# An antibody Fv against an IclR-ED domain-containing protein

The surface covered by this antibody was a patch of aliphatic side chains, contributed by several strands and a helix and bordered by loops bearing acidic and basic residues. It belongs to an IclR-ED domain-containing protein from Candidatus Aerophobetes bacterium Ae_b3b, and the sequence shown may be just one domain. All structures and binding effects described here were calculated, and none was measured.

Target sequence: MQKLMEKSKETVELAILDDKEIVYIDKHESYESIRLVAHIGSRYSTLHPTAVGKVFLAYMSEEDFEYIIRERGLKQFTQNTITDAEKLKEELKEIRANGYAFDDQEVRLGVRRIAAPIFDHSKKIAGVIGIAGPTFRMRRGRKEELGRIVKQAAGEISNELGWDRSKNKT

Starting Fv: VH: EVQLQQSGPELVKPGASVKISCKTSGYPLVGKGYYWVKQSLGKSLEWIGGNSPLNGEITYKQFFKGKATLTVDKSSSTAYMELRSLTSEDSAVYYCARPNLFYIHGLEFWGQGTSVTVSS VL: DIVMTQSQKFMSTSVGDRVSVTCKSSQNVRYKLAWYQQKPGQSPKALIYSASNRFSGVPDHFTGSGSGTDFTLTISNVQSADLAEYFCQQGYSYPWTFGGGTKLEIK

Backbone model:
Amino acid sequence: MQKLMEKSKETVELAILDDKEIVYIDKHESYESIRLVAHIGSRYSTLHPTAVGKVFLAYMSEEDFEYIIRERGLKQFTQNTITDAEKLKEELKEIRANGYAFDDQEVRLGVRRIAAPIFDHSKKIAGVIGIAGPTFRMRRGRKEELGRIVKQAAGEISNELGWDRSKNKT
Amino acid sequence: EVQLQQSGPELVKPGASVKISCKTSGYPLVGKGYYWVKQSLGKSLEWIGGNSPLNGEITYKQFFKGKATLTVDKSSSTAYMELRSLTSEDSAVYYCARPNLFYIHGLEFWGQGTSVTVSS
Amino acid sequence: DIVMTQSQKFMSTSVGDRVSVTCKSSQNVRYKLAWYQQKPGQSPKALIYSASNRFSGVPDHFTGSGSGTDFTLTISNVQSADLAEYFCQQGYSYPWTFGGGTKLEIK
Repeated sequence: MQKLMEKSKETVELAILDDKEIVYIDKHESYESIRLVAHIGSRYSTLHPTAVGKVFLAYMSEEDFEYIIRERGLKQFTQNTITDAEKLKEELKEIRANGYAFDDQEVRLGVRRIAAPIFDHSKKIAGVIGIAGPTFRMRRGRKEELGRIVKQAAGEISNELGWDRSKNKT
Repeated sequence: EVQLQQSGPELVKPGASVKISCKTSGYPLVGKGYYWVKQSLGKSLEWIGGNSPLNGEITYKQFFKGKATLTVDKSSSTAYMELRSLTSEDSAVYYCARPNLFYIHGLEFWGQGTSVTVSS
Repeated sequence: DIVMTQSQKFMSTSVGDRVSVTCKSSQNVRYKLAWYQQKPGQSPKALIYSASNRFSGVPDHFTGSGSGTDFTLTISNVQSADLAEYFCQQGYSYPWTFGGGTKLEIK
């Protein structure tokens, strides 16, 4: 996590999904005077507008996904929030293909997030690592750069968990 | 690799106190996620309590409130359990254990155990 | 407190057999159930989390199944090294509780 914070200059967050809620389990705050802060141990039931939540939605079972959409809906937080289930499914498909999620001010104007999945030895999602920061640092043109950096960090953690594709095949 | 090293065996008299240590190396969380488990000879495992891996909040099983006191020294990566007013029923092996970072509802890493024998 | 019941205290089996250890909770614990192996004179070893997921390094002949109140640990192709006691544990609510254990003996 510290290396990702140093490379991105943004706050790094580590999260799990517990009882279909996001739980932040670790963080490394940016050294910048203007930065995003998350409370460790806080639980968030709203998944669809955040990069972290969208990664979990992309890798959860169809049954759990349908339950969350049915029970929680797609509440609008900003004009950028995805509130259409079919558009959300399309974005989740892109997240699975690209290996990271992007939150362009979908929860809060002026805030952007990028997150990537961490897989365990059984190839299941174990958690999500991401970065969060203000739009004046996390500019839209940096999406691919920051996405690659976050995806690489997620991959390194996945390797430490024994994710088969990268470590156990040699 | 994660290693939990507990302090050595204790032979004590009834009414005394004992303080068991659990020193951790290789674990990513500092000062949180320490659980303690009792196992009497030939019996099952009994959860004593622990501090949450999320917020560090200490919870005890009701029977152990007043019997056990759980503390952590972050600088040495060492957790402690003090057992007081010992009786023969407290004779057991005591384990410290810590969860997986990504699965907090179970105990992946276990210490070697500390035997406590209360002589009559 | 949630009571975890392992109705079989002892089981005898032969190398190569398939054996199932059962665990029942007094309340719905969803998938928050773990299995542990304890060999004589040793600390418990974590086998299964979330009812069916193996911890890293656990052989694939250990399989967990079930949810809610009824859970099973299946040991396929039993080996002599599987001589141990097996415990289930719920992590749904504090205080966490363990089953009474099932001792597996190899003939």

HC and LC mark the antibody's heavy and light chains, each numbered sequentially. In the starting model, HC Phe102 of CDR-H3 lay among target Leu14, Ile16, Ile25, Ile118, Ala126, Gly127, Ile157 and Leu161. The light chain met target Asp18, Asp19, Asp120, His121 and Lys124. Each variant was compared with its parent, the best design up to that point.

## LC Lys32Arg

LC Lys32Arg was a far poorer predicted binder than the parent. The lysine, in CDR-L1, had formed salt bridges with target Asp18 and Asp19, whereas the arginine variant could not be placed reliably on the target. Since the charge was conserved, the larger, flat guanidinium group may have fitted badly where a compact ammonium group served both carboxylates.

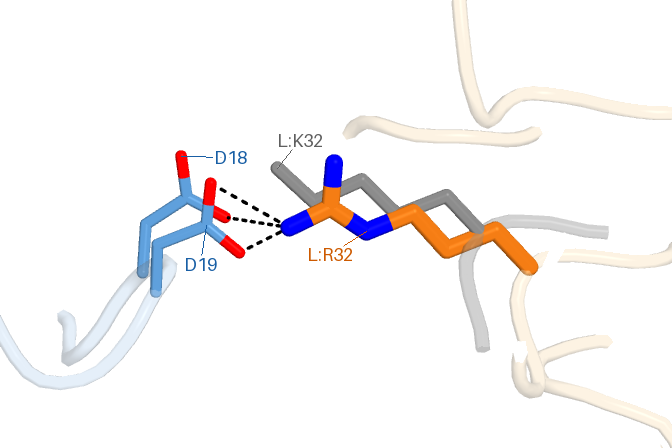
LC Lys32Arg beside target Asp18 and Asp19, with the old side chain gray, the new one orange and target residues blue. In every panel, a dashed line is a polar contact in that particular model; only those that persist from model to model count as bonds in the text.

## HC Leu54Phe

HC Leu54Phe underperformed in silico. Leucine at this CDR-H2 position had rested against target Val23 and Ile25, and phenylalanine kept both contacts while adding Gly41. The contacts do not explain the loss, though a rigid ring may suit this aliphatic surface less well.

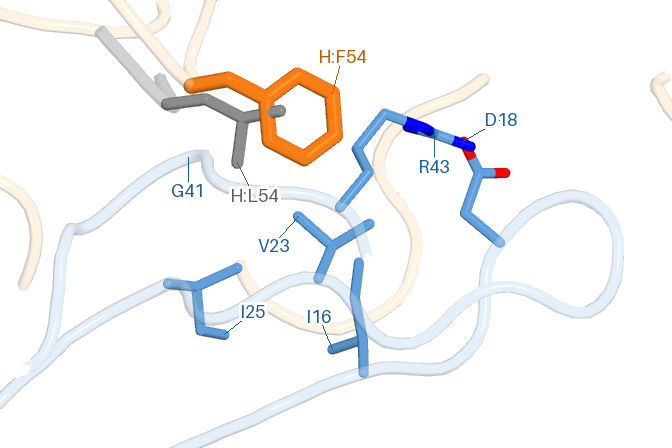
HC Leu54Phe with target Ile16, Asp18, Val23, Ile25, Gly41 and Arg43.

## HC Leu101Ile

HC Leu101Ile outperformed the parent in silico and was carried forward. In CDR-H3, leucine had touched target Leu14 and Ile25. Isoleucine kept only Ile25, and neighbouring HC Phe102 lost its own contact with that residue. Fewer contacts cannot readily account for a gain, but branching nearer the backbone might have favored a useful loop shape.

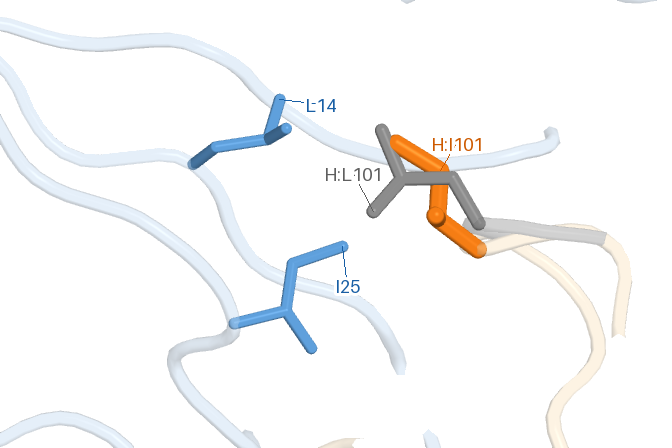
HC Leu101Ile with target Leu14 and Ile25.

## HC Ser52Asn

HC Ser52Asn gave a far better predicted binder, which became the new parent. Neither residue at this CDR-H2 position made lasting contact with the target. The gains appeared in CDR-H1, where HC Leu29 now lay against target Glu160 and Leu161, and HC Lys32 formed a salt bridge with target Asp26. Meanwhile, HC Ile101 lost its contact with target Ile25. The asparagine probably acted indirectly, by changing how the heavy-chain loops settled on the surface.

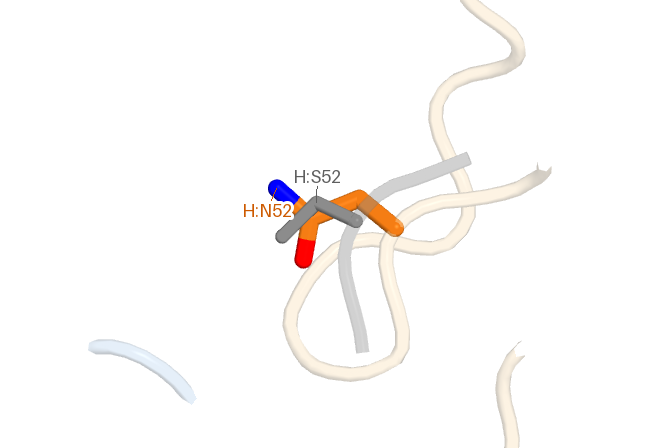
HC Ser52Asn, with no target residue near enough to be drawn.

## HC Lys32Leu

The HC Lys32Leu variant fell far below its parent in silico. Leucine could not replace the newly formed salt bridge to target Asp26 and found no persistent partner of its own. This suggested that the ion pair was a substantial part of the interface.

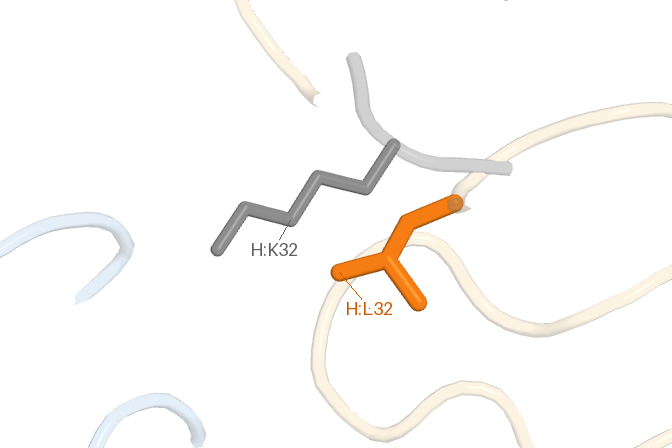
HC Lys32Leu, with the old binder superimposed on the new pose and no target residue close enough to show.

## LC Lys32Thr

With LC Lys32Thr, the Fv was a poorer predicted binder. Both salt bridges, to target Asp18 and Asp19, disappeared, and threonine made no stable contact in their place. Although polar, it presumably lacked both the reach and the charge to engage the acidic pair.

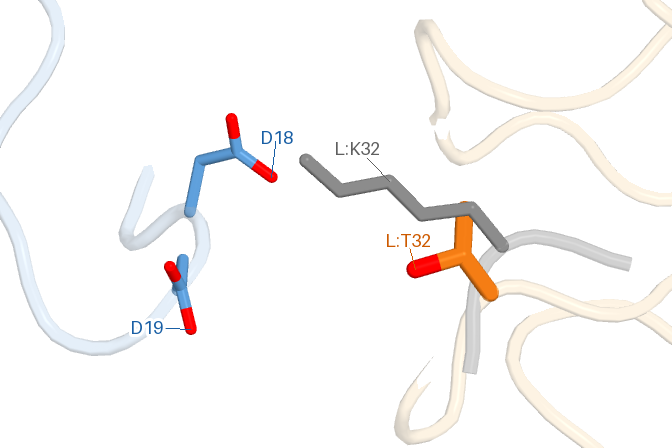
LC Lys32Thr with target Asp18 and Asp19.

## HC Leu54Arg

HC Leu54Arg also underperformed in silico. In this parent, the leucine sat against target Ile25 and Gly41. Arginine gave up that packing and brought a positive charge close to target Arg43, so repulsion may have compounded the loss of a nonpolar fit.

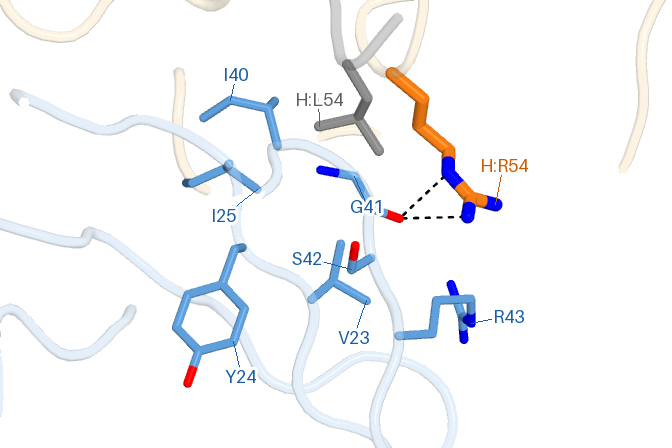
HC Leu54Arg with target Val23, Tyr24, Ile25, Ile40, Gly41, Ser42 and Arg43.

## HC Ile101Arg

A poorer predicted binder resulted from HC Ile101Arg. The isoleucine had leaned on target Leu14, while arginine instead formed a salt bridge with target Asp26. HC Lys32 lost its own bridge to that aspartate, and HC Leu29 parted from target Glu160 and Leu161. The new ion pair apparently displaced an existing one, at the further cost of the helix contacts.

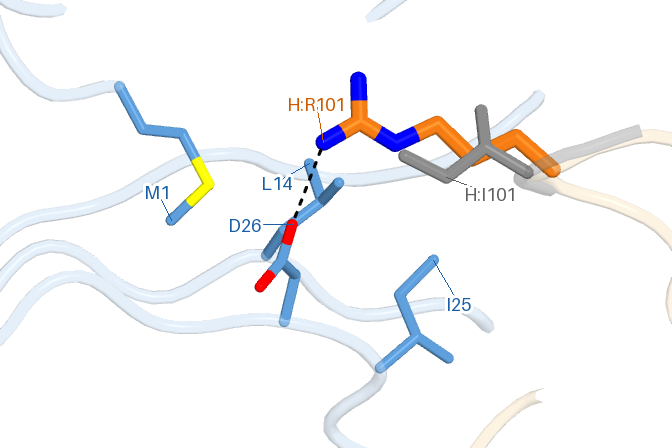
HC Ile101Arg with target Met1, Leu14, Ile25 and Asp26.

## HC Phe102Tyr

HC Phe102Tyr underperformed by a wide margin in silico. Phenylalanine had occupied the hydrophobic patch, from target Leu14 and Ile16 across to Ile157 and Leu161. Tyrosine retained only Ala126 of those partners and lay against target Asp120 and His121 instead. The binder shifted, and HC Leu54 lost touch with target Gly41. Burying a hydroxyl without a hydrogen-bond partner is costly, which probably drove the ring toward the polar edge.

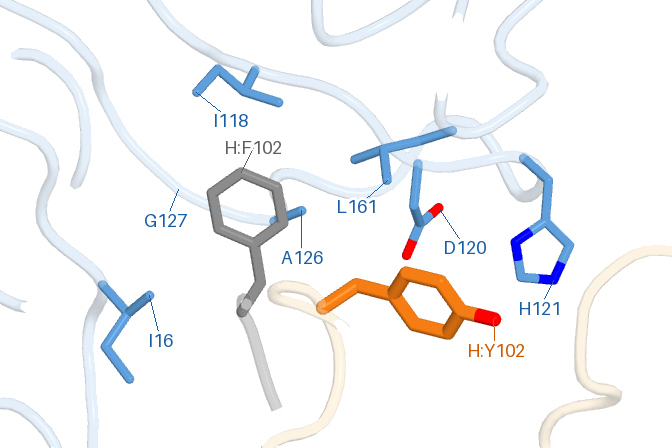
HC Phe102Tyr with target Ile16, Ile118, Asp120, His121, Ala126, Gly127 and Leu161.

## LC Tyr49Trp

LC Tyr49Trp performed about as well as the parent in silico and was not retained. The framework tyrosine had hydrogen-bonded to target Asp120, which tryptophan only grazed. That bond therefore seemed to contribute little, perhaps because water competes well for polar groups at an interface's rim.

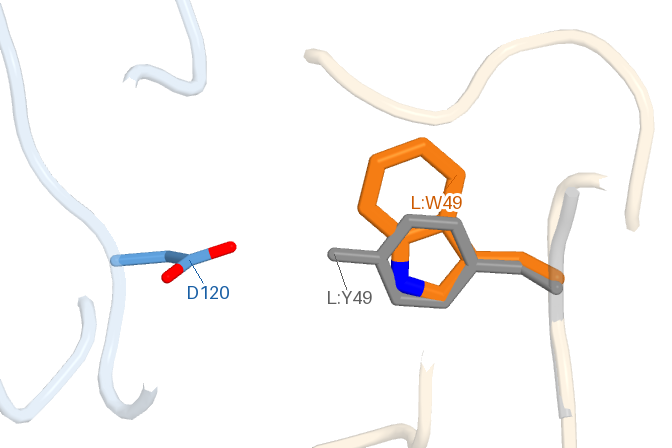
LC Tyr49Trp with target Asp120.

## LC Phe55Tyr

LC Phe55Tyr proved a better predicted binder and took over as the parent. Both rings at this CDR-L2 position merely brushed target His121, so the contacts leave the gain unexplained. A hydroxyl may simply be easier to accommodate beside a polar loop than within a hydrophobic patch.

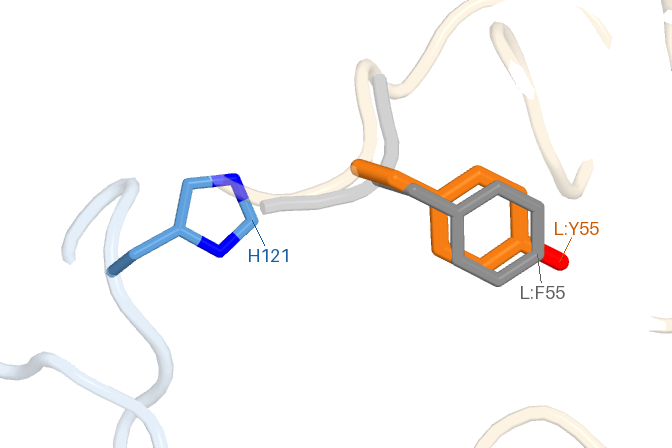
LC Phe55Tyr with target His121.

## HC Lys32Asp

HC Lys32Asp underperformed its parent in silico. The salt bridge to target Asp26 was lost, and the new aspartate made no sustained contact. As with leucine here, the missing ion pair was the likeliest cause, and there was no need to invoke repulsion.

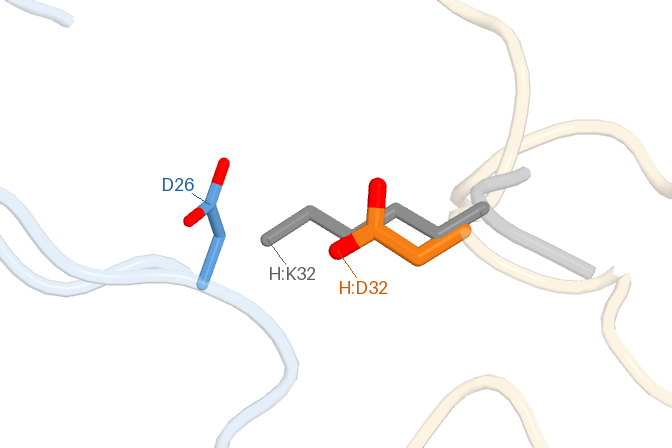
HC Lys32Asp with target Asp26.

## LC Lys32Tyr

The LC Lys32Tyr variant was a poorer predicted binder. Tyrosine lay against target Asp18 and hydrogen-bonded to it, but no longer engaged Asp19. A neutral donor seemed an inadequate substitute for two salt bridges. Together with the arginine and threonine results, this pointed to a need for both lysine's charge and its shape.

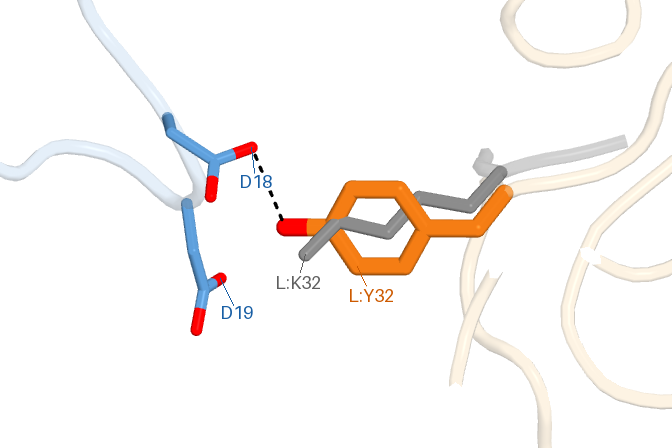
LC Lys32Tyr with target Asp18 and Asp19.

## HC Ile101Asp

HC Ile101Asp greatly underperformed in silico. In this parent, isoleucine only skimmed target Leu14 and Ile25, yet the aspartate variant yielded no dependable binding arrangement. Even a lightly touching position may reject a carboxylate when it faces nonpolar side chains and adjoins a buried aromatic ring.

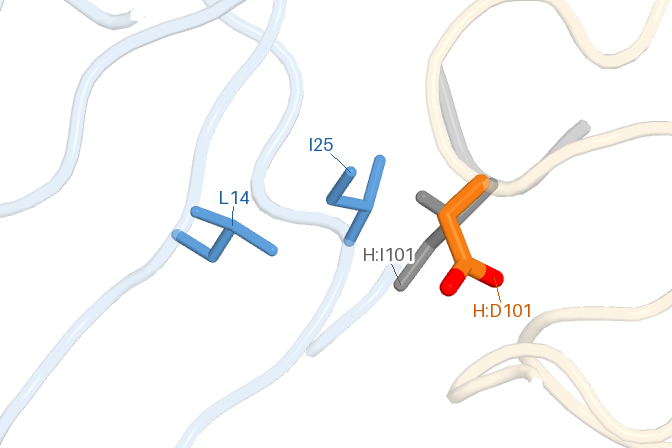
HC Ile101Asp superimposed on the parent's pose, with target Leu14 and Ile25.

## HC Ile101Val

HC Ile101Val roughly matched the parent in silico, so isoleucine stayed. Valine made the same glancing contacts with target Leu14 and Ile25. Both residues are nonpolar and β-branched, which seemed to matter more here than isoleucine's extra carbon.

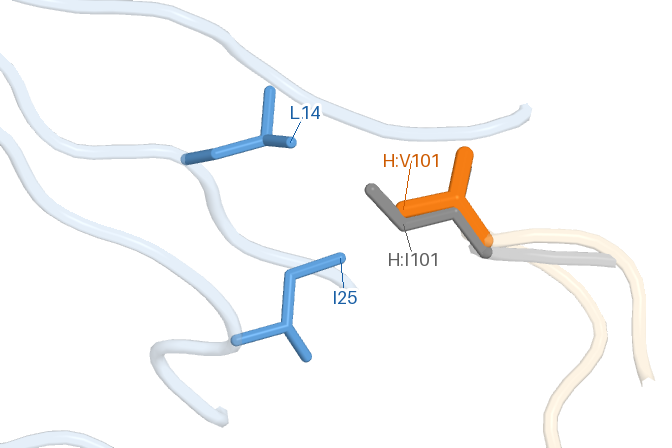
HC Ile101Val with target Leu14 and Ile25.

## The resulting design

The best design combined HC Ser52Asn/Leu101Ile with LC Phe55Tyr. It was a far better predicted binder than the starting Fv, and its interface was modelled with confidence.

Final Fv: VH: EVQLQQSGPELVKPGASVKISCKTSGYPLVGKGYYWVKQSLGKSLEWIGGNNPLNGEITYKQFFKGKATLTVDKSSSTAYMELRSLTSEDSAVYYCARPNIFYIHGLEFWGQGTSVTVSS VL: DIVMTQSQKFMSTSVGDRVSVTCKSSQNVRYKLAWYQQKPGQSPKALIYSASNRYSGVPDHFTGSGSGTDFTLTISNVQSADLAEYFCQQGYSYPWTFGGGTKLEIK

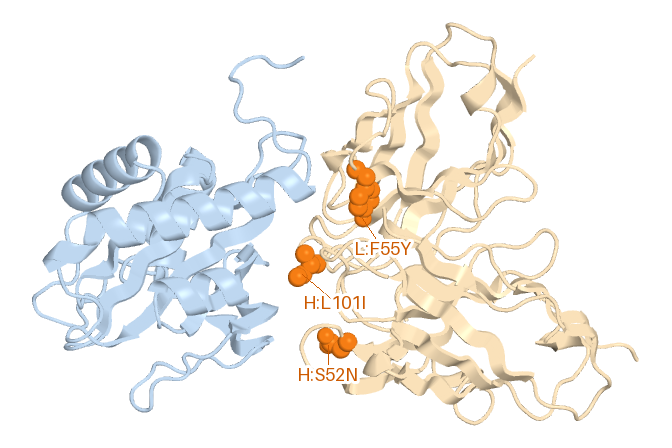
The final complex, with the target pale blue, the binder pale orange and the side chains that differ from the start as orange spheres.

## What the target wants

The predictions favored phenylalanine at HC 102 in the hydrophobic patch, with lysines at HC 32 for target Asp26 and at LC 32 for target Asp18 and Asp19. Around these anchors, they favored leucine at HC 54 and a nonpolar, β-branched residue at HC 101. Asparagine at HC 52 and tyrosine at LC 55 helped with little or no direct contact, the former accompanying HC Leu29's approach to the target helix. LC 49 accepted either tyrosine or tryptophan.

The changes to avoid, by these predictions, were a hydroxyl on the HC 102 ring, either charge at HC 101, and phenylalanine or arginine at HC 54. Every tested replacement of the two lysines was also disfavored, including arginine at LC 32.